Side-chain preferences of a nanobody against a BPL/LPL catalytic domain

One arginine stood out in the site: the starting nanobody paired with its backbone and laid two aromatic rings against it. It lay in a strand of the target, a BPL/LPL catalytic domain-containing protein from Gammaproteobacteria. All structures and effects on binding were computed rather than measured.

Target sequence: MSALRGDSHAETGLFVAQLQCAHAEQAWIKEQLAAGIEVPQLALVEYLRPALIYGRRGGDEEAARRRAGELGYGLSRRSSGGGAVLTGSWLLGVELLLPHTHALAQLSPVESFRWFGRCWQHVLREQGYASRLADAASIATHNAAAQAAALDWICFAGLGHGELLDTEGRKLLGLAQYRGRAGVLLSAGLLLAATPWEDLEWIHLGQRTLCSTMQQQASAGLAGLQRDLLCQHLVQTLQTDLASAS

Starting nanobody: EVQLVESGGGVVQPGRSLRLSCAASGFTISDYYMHWVRQAPGKGLEWIGNIDSSGRIFYNPSLKSLVTISRDDSTNTLYLQMNSLRAEDTAIYYCARSDGFYLIGMFGPHDFDYWGKGTLVTVSS

Predicted structure:
Amino acid sequence: MSALRGDSHAETGLFVAQLQCAHAEQAWIKEQLAAGIEVPQLALVEYLRPALIYGRRGGDEEAARRRAGELGYGLSRRSSGGGAVLTGSWLLGVELLLPHTHALAQLSPVESFRWFGRCWQHVLREQGYASRLADAASIATHNAAAQAAALDWICFAGLGHGELLDTEGRKLLGLAQYRGRAGVLLSAGLLLAATPWEDLEWIHLGQRTLCSTMQQQASAGLAGLQRDLLCQHLVQTLQTDLASAS
Amino acid sequence: EVQLVESGGGVVQPGRSLRLSCAASGFTISDYYMHWVRQAPGKGLEWIGNIDSSGRIFYNPSLKSLVTISRDDSTNTLYLQMNSLRAEDTAIYYCARSDGFYLIGMFGPHDFDYWGKGTLVTVSS
Repeated sequence: MSALRGDSHAETGLFVAQLQCAHAEQAWIKEQLAAGIEVPQLALVEYLRPALIYGRRGGDEEAARRRAGELGYGLSRRSSGGGAVLTGSWLLGVELLLPHTHALAQLSPVESFRWFGRCWQHVLREQGYASRLADAASIATHNAAAQAAALDWICFAGLGHGELLDTEGRKLLGLAQYRGRAGVLLSAGLLLAATPWEDLEWIHLGQRTLCSTMQQQASAGLAGLQRDLLCQHLVQTLQTDLASAS
Repeated sequence: EVQLVESGGGVVQPGRSLRLSCAASGFTISDYYMHWVRQAPGKGLEWIGNIDSSGRIFYNPSLKSLVTISRDDSTNTLYLQMNSLRAEDTAIYYCARSDGFYLIGMFGPHDFDYWGKGTLVTVSS
């Protein structure tokens, strides 16, 4: 059931959908990119079924699909590039599509990442949680460690502009963007809890040897964080920011 | 049918400037995102920047002060001006086309639909 049937979203300049799995998320992205939107579109994703999502060029090996099935994970590919993401109850997914006519679609790619990251930082702060925007030194250190451990195929092992770190210096928020004829798509994943990295490693590699490095690279979430309240505040913050910029 | 041909590479001394060209045929370059990407010996691909259909130019922040991208629509040619070249700028430089592009933490896009064969730039000393 689409939240876009809500009447007040057209007045606020933001349509909101609620999605329940990675497959629905990817289908929604494809539909919105094809539709020629005029109003910003937001999807909030609760991953009720766990899945390993490969980037555009990954995830085709039959062995990985078999091992995912053995552990009860779906396996699919997203249209964006980059590393693999293990989705499930530990992750909040968000997709924001800005039409080209929107002022915020005119930001440079780095400015878009930083704007979206600051939106998330603000929302977390309003709930009493500290976080840090990644700086150049943290990006360099984080990515060197991921590369040295051969973990750069995992999205949450690396760090980039606009992404957030928890107070322990571990990646809390991951961002991606797509720019095309439909506009600017900003994708976010927020870690709500510890990810079962051992499952990801088993599915992809058939091994269980690299888990400890991911525990240092990626956040185990923020204690007491409430998904529904966070989503409510994110929608309110985006409604305000999108209206002010238009 | 679609072709991208880079030229202008060669051996240059540190501190010098070099302008690379990418001649496009089979399509109009102002209808697409046009990119420069490089690969240093033994390294992965590094996205340099692009120019979109409206002429907006986006750069990799780590390279922004070193390079200038431009496009000449009348000759269907993309350019990369590089200044104050250093040994670490030794790489194969590619131009590439896309209908849109993805970024993850400014890791360069790898999903271009057409690539040139590249032109080698060697900064020797």

Numbering is sequential along each chain and follows no antibody scheme, which makes that arginine target Arg179. Each step was compared with the incumbent, the best design up to that point.

Step 1. In terms of predicted binding, Ser53 to Phe in CDR2 made the nanobody superior to the starting design. Serine had no steady partner, whereas the ring rested on target Arg181, plausibly because an aromatic face suits the flat, charged end of arginine. Binder Arg56 also left the like-charged target Arg179, and binder Tyr102 lost a hydrogen bond to the backbone of target Ser79. Phe53 was carried forward.

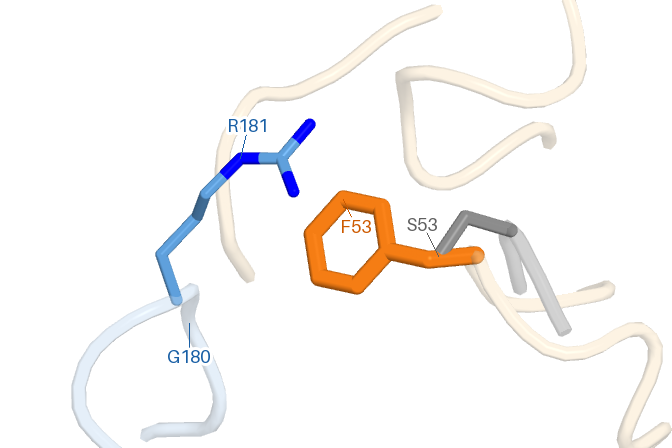
Ser53 to Phe, with the old side chain gray, the new one orange, and target Gly180 and Arg181 blue. In every panel, a dashed line is a polar contact in that particular model; the discussion ignores those that don't recur across predictions.

Step 2. Phe58 to Arg in CDR2, with Gly105 to Lys in CDR3, was predicted to make the nanobody bind far worse. Phe58 had lain against target Ser108 and Pro109, and Gly105 had grazed target Phe113, Gly160 and Leu175. The variant could not be placed reliably on the target. Long cationic side chains may have suited neither largely nonpolar patch, but the two effects were inseparable.

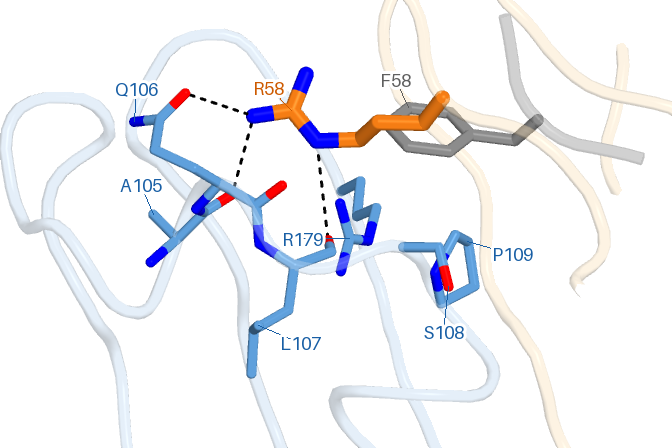
Phe58 to Arg, with target Gln106, Ser108, Pro109 and Arg179.

Step 3. Under Gly100 to Ser in CDR3, the computed affinity moved downward. Glycine had only brushed target Tyr178, Arg179 and Gly180. Serine pressed on target Tyr178, while binder Tyr102 lost a hydrogen bond to target Ser79. The loop probably depended on the small size or backbone freedom of glycine, which was retained.

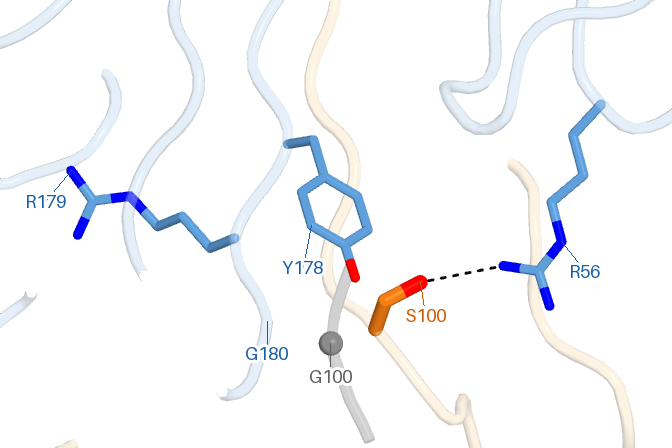
Gly100 to Ser, with target Arg56, Tyr178, Arg179 and Gly180.

Step 4. As modelled, Tyr33 to Val in CDR1 rendered the binder less sticky toward the target. Tyrosine had covered target Arg179 and Gly180, but valine scarcely reached the arginine. The pose shifted, and binder Leu103 no longer packed against target Gln177. A short, branched side chain apparently could not replace the ring, and Tyr33 stayed.

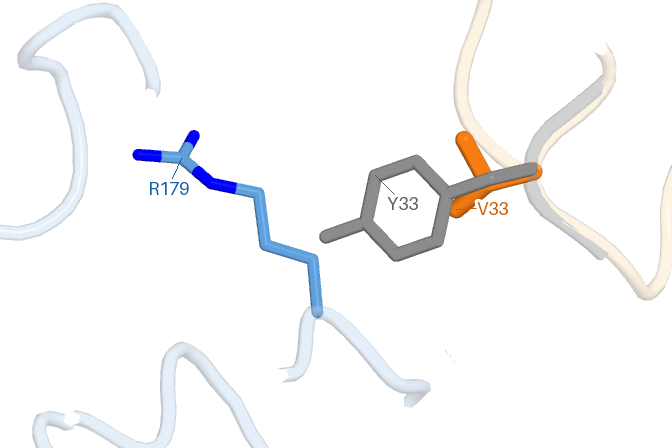
Tyr33 to Val beside target Arg179, with the old binder laid onto the new pose.

Step 5. In essence, Asp111 to Ile in CDR3 pushed predicted binding downward. Both side chains lay against target Arg56, but only aspartate formed a salt bridge with it. The charge therefore seemed to supply something that nonpolar contact could not, and the incumbent stood.

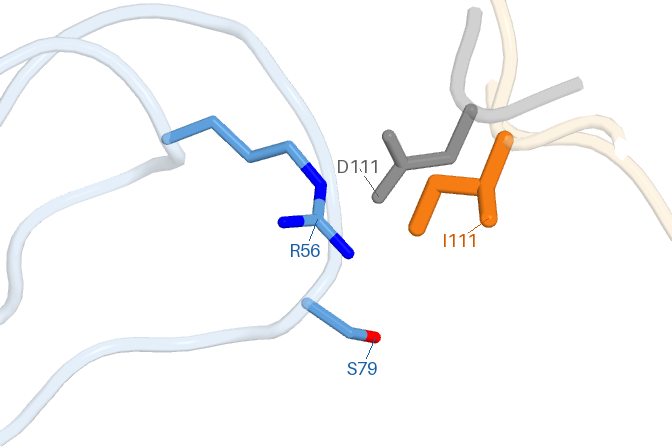
Asp111 to Ile, with target Arg56 and Ser79.

Step 6. Phe53 to Asp in CDR2, with Phe107 to His in CDR3, left the binder inferior to the incumbent in expected binding. Despite its complementary charge, aspartate made no lasting contact where the ring had met target Arg181, and the backbone hydrogen bond from binder Asp31 to that arginine disappeared. Position 107 had no steady partner before or after. The contacts pointed toward the missing ring at position 53, although neither mutation was tested alone. Both were discarded.

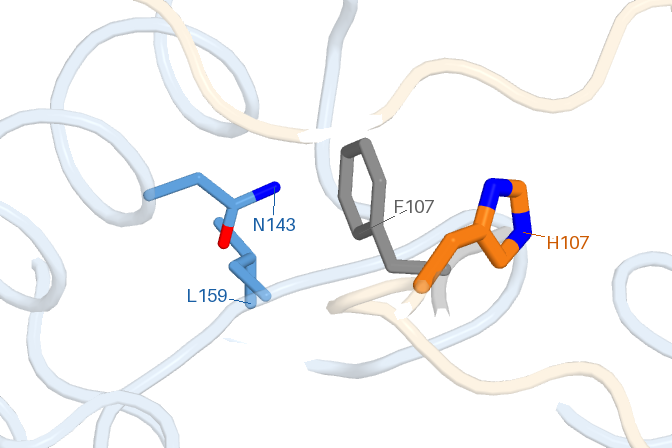
Phe107 to His, with target Asn143 and Leu159.

Step 7. Leu103 to Val and Gly105 to Pro, both in CDR3, were computed to make the nanobody bind far better. Valine preserved leucine's contacts with target Pro109, Phe113 and Gln177, including the backbone pairing with the glutamine. Where glycine had made only glancing contact, proline settled against target Phe113, Gly160, His161, Glu163 and Leu175. Binder Trp47, in the framework, also reached target Pro109. Proline may have filled a hollow while stiffening the loop, but this step could not apportion the gain. Both mutations were carried forward.

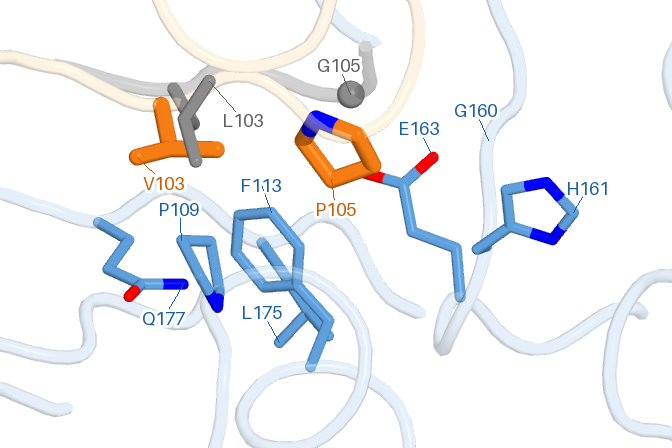
Leu103 to Val and Gly105 to Pro, with target Pro109, Phe113, Gly160, His161, Glu163, Leu175 and Gln177.

Step 8. Under Phe53 to Leu in CDR2 and Met106 to Leu in CDR3, modelled affinity fell. Leu53 still met target Arg181 but lacked the contact with target Gly180 that Phe53 made in the incumbent, and binder Tyr33 came away from target Arg179. Leu106 touched target Asn143, as methionine had. The result fitted a preference for a ring at position 53 without excluding a cost at 106. Neither leucine was kept.

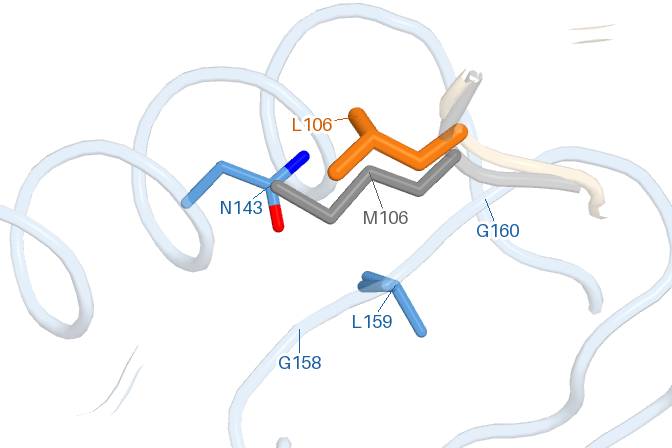
Met106 to Leu, with target Asn143, Gly158, Leu159 and Gly160.

Step 9. In the prediction, Ile104 to Asn in CDR3 rendered the binder stickier. Isoleucine had leaned on target Gly81, whereas asparagine merely skimmed target Phe113. Next door, binder Pro105 gave up its contact with target Leu175 and gained a backbone hydrogen bond with target His161, while binder Pro109 came to rest on the target's own Pro109. The benefit was probably indirect, with a small polar residue letting the loop sit differently. Asn104 joined the incumbent.

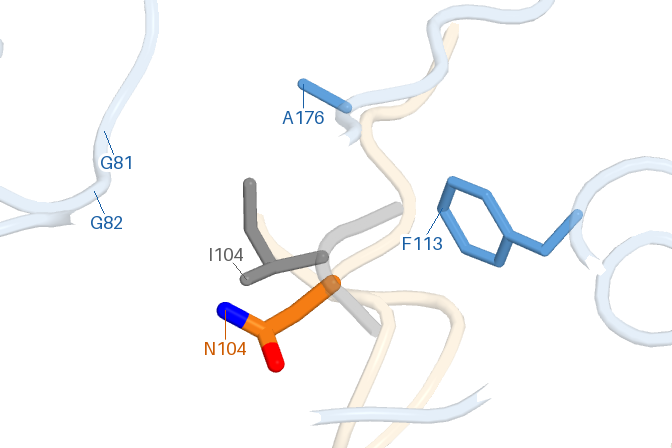
Ile104 to Asn, with target Gly81, Gly82, Phe113 and Ala176.

Step 10. Together, Pro105 to Gly and Phe112 to Asp in CDR3 pushed computed binding sharply downward. Glycine kept neither proline's contacts with target Phe113, Gly160 and Glu163 nor its backbone bond with target His161. Asp112 formed a salt bridge with target Arg56, where phenylalanine had lacked a stable partner. The new ion pair did not rescue the variant, which was set aside.

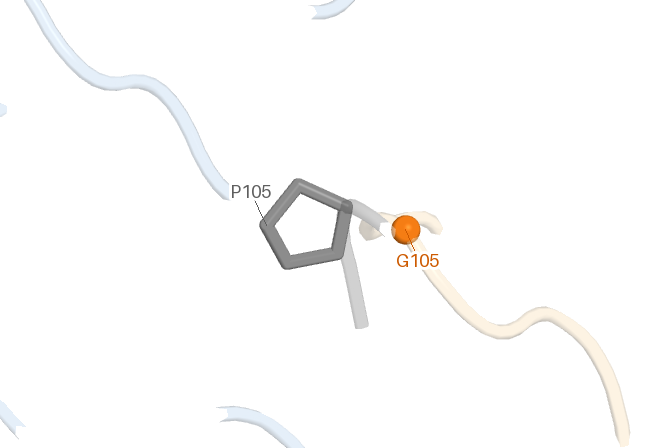
Pro105 to Gly, with the old binder laid onto the new pose and no target residue near enough to draw.

Step 11. For predicted binding, Gly100 to Tyr in CDR3 made the nanobody far inferior to the incumbent. In place of glycine's faint contacts, tyrosine lay against target Arg56, Ser80 and Tyr178 and hydrogen-bonded to the backbone of target Gly81. However, binder Tyr33 lost its hold on target Gly180, and binder Trp47 left target Pro109. As with serine, accommodating a side chain here appeared to disturb other interactions, and glycine remained.

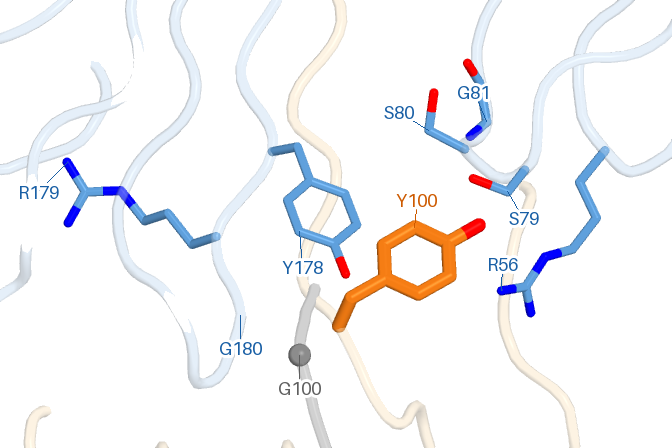
Gly100 to Tyr, with target Arg56, Ser80, Gly81 and Tyr178.

Step 12. Pro105 to Gly alone was predicted to make the nanobody bind much worse. Proline's packing and its backbone bond with target His161 gave way to light contact with target Asn143, Leu159 and Gly160. The pose shifted, and binder Asp31 and Tyr33 lost their hydrogen bonds to target Arg181 and Gly180, respectively. This step isolated the proline and suggested that its rigid ring helped position the whole interface. The incumbent was unchanged.

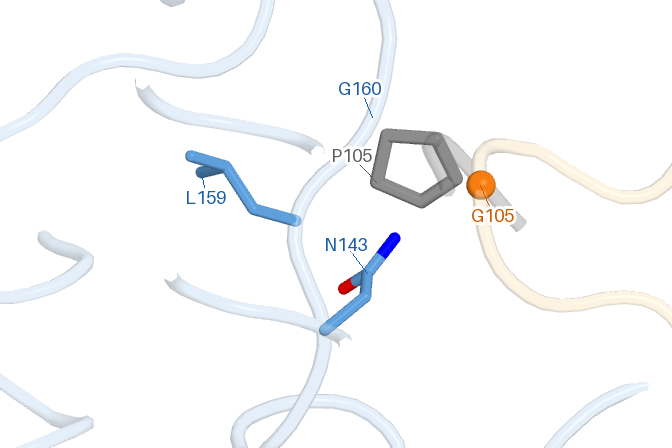
Pro105 to Gly near target Asn143, Leu159 and Gly160, with the old binder laid onto the new pose.

Step 13. Under the binder mutations Arg56 to His in CDR2 and Pro109 to Ser in CDR3, expected affinity dropped steeply. The arginine had reached target His100, whereas histidine only grazed target Gln106. Serine abandoned the contact with target Pro109, as did binder Trp47. Shorter reach, a looser loop or both may have been responsible, and neither mutation was adopted.

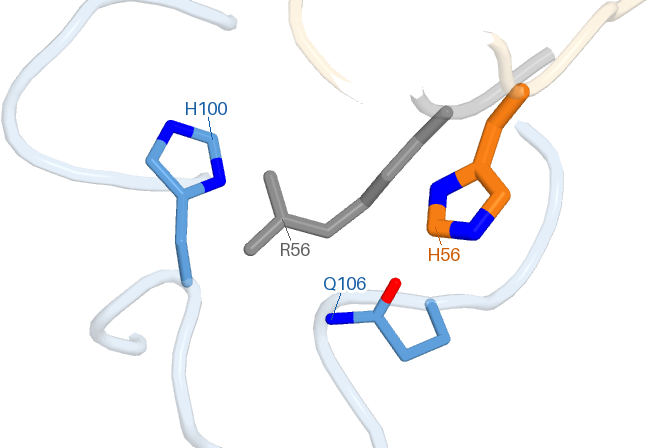
Binder Arg56 to His, with target His100 and Gln106.

Step 14. In the model, Tyr33 to Phe in CDR1 and Phe101 to Gly in CDR3 rendered the binder far less sticky. Both original rings had rested on target Arg179. Tyr33 had also hydrogen-bonded to the backbone of target Gly180, and Phe101 had paired its backbone with the arginine's. No dependable pose emerged, so the costs of removing a hydroxyl and a whole ring could not be distinguished. The incumbent held.

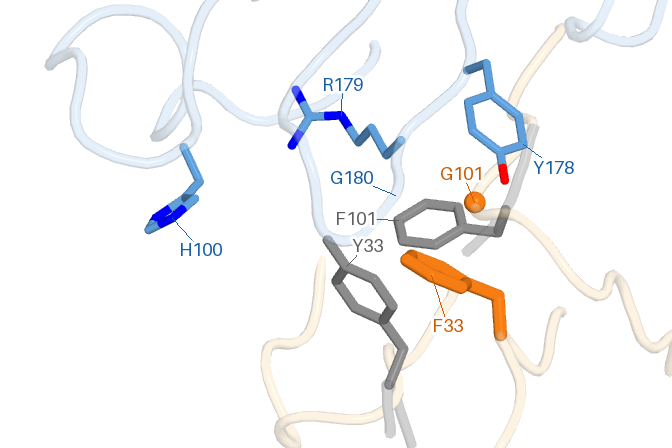
Tyr33 to Phe and Phe101 to Gly, with target His100, Tyr178, Arg179 and Gly180.

Step 15. Asn104 to Asp in CDR3 left predicted binding essentially where it was. Each residue made only marginal contact with target Phe113, suggesting that the position was indifferent to a negative charge on a side chain of this shape. Asn104 was retained.

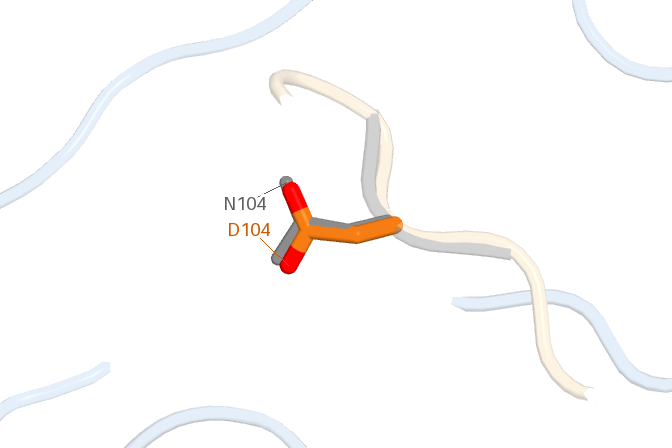
Asn104 to Asp, with no target residue near enough to draw.

The best design overall came from step 9 and combined Ser53 to Phe, Leu103 to Val, Ile104 to Asn and Gly105 to Pro. It was predicted to bind far better than the starting nanobody, with a confidently modelled interface.

Final nanobody: EVQLVESGGGVVQPGRSLRLSCAASGFTISDYYMHWVRQAPGKGLEWIGNIDFSGRIFYNPSLKSLVTISRDDSTNTLYLQMNSLRAEDTAIYYCARSDGFYVNPMFGPHDFDYWGKGTLVTVSS

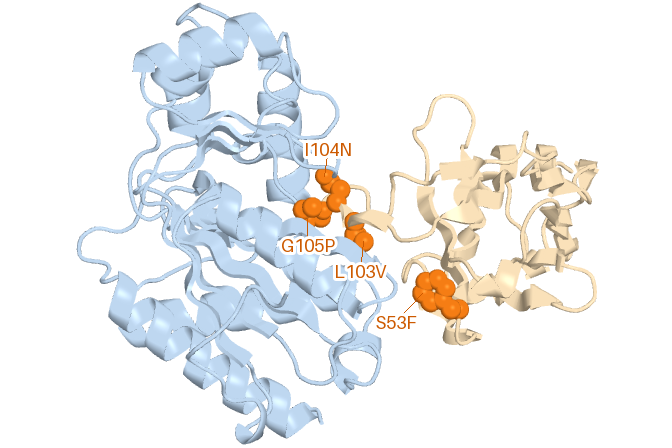
The final complex, with the target pale blue, the binder pale orange and the side chains that differ from the start as orange spheres.

The predictions favored a CDR3 whose backbone paired with target Arg179, Gln177 and His161 through binder Phe101, Val103 and Pro105. The clearest preferences in that loop were for proline at 105 against target Phe113, glycine at 100, a small polar residue at 104 and an acidic residue at 111 facing target Arg56. Outside it, they favored aromatic rings at binder positions 33 and 53, over target Arg179 to Arg181. Binder Arg56, Phe58, Phe101 and Pro109 also seemed worth preserving, although each was changed only alongside another residue. The models disfavored adding a side chain at 100, removing the ring at 33 or 105, and trading the charge at 111 for nonpolar bulk.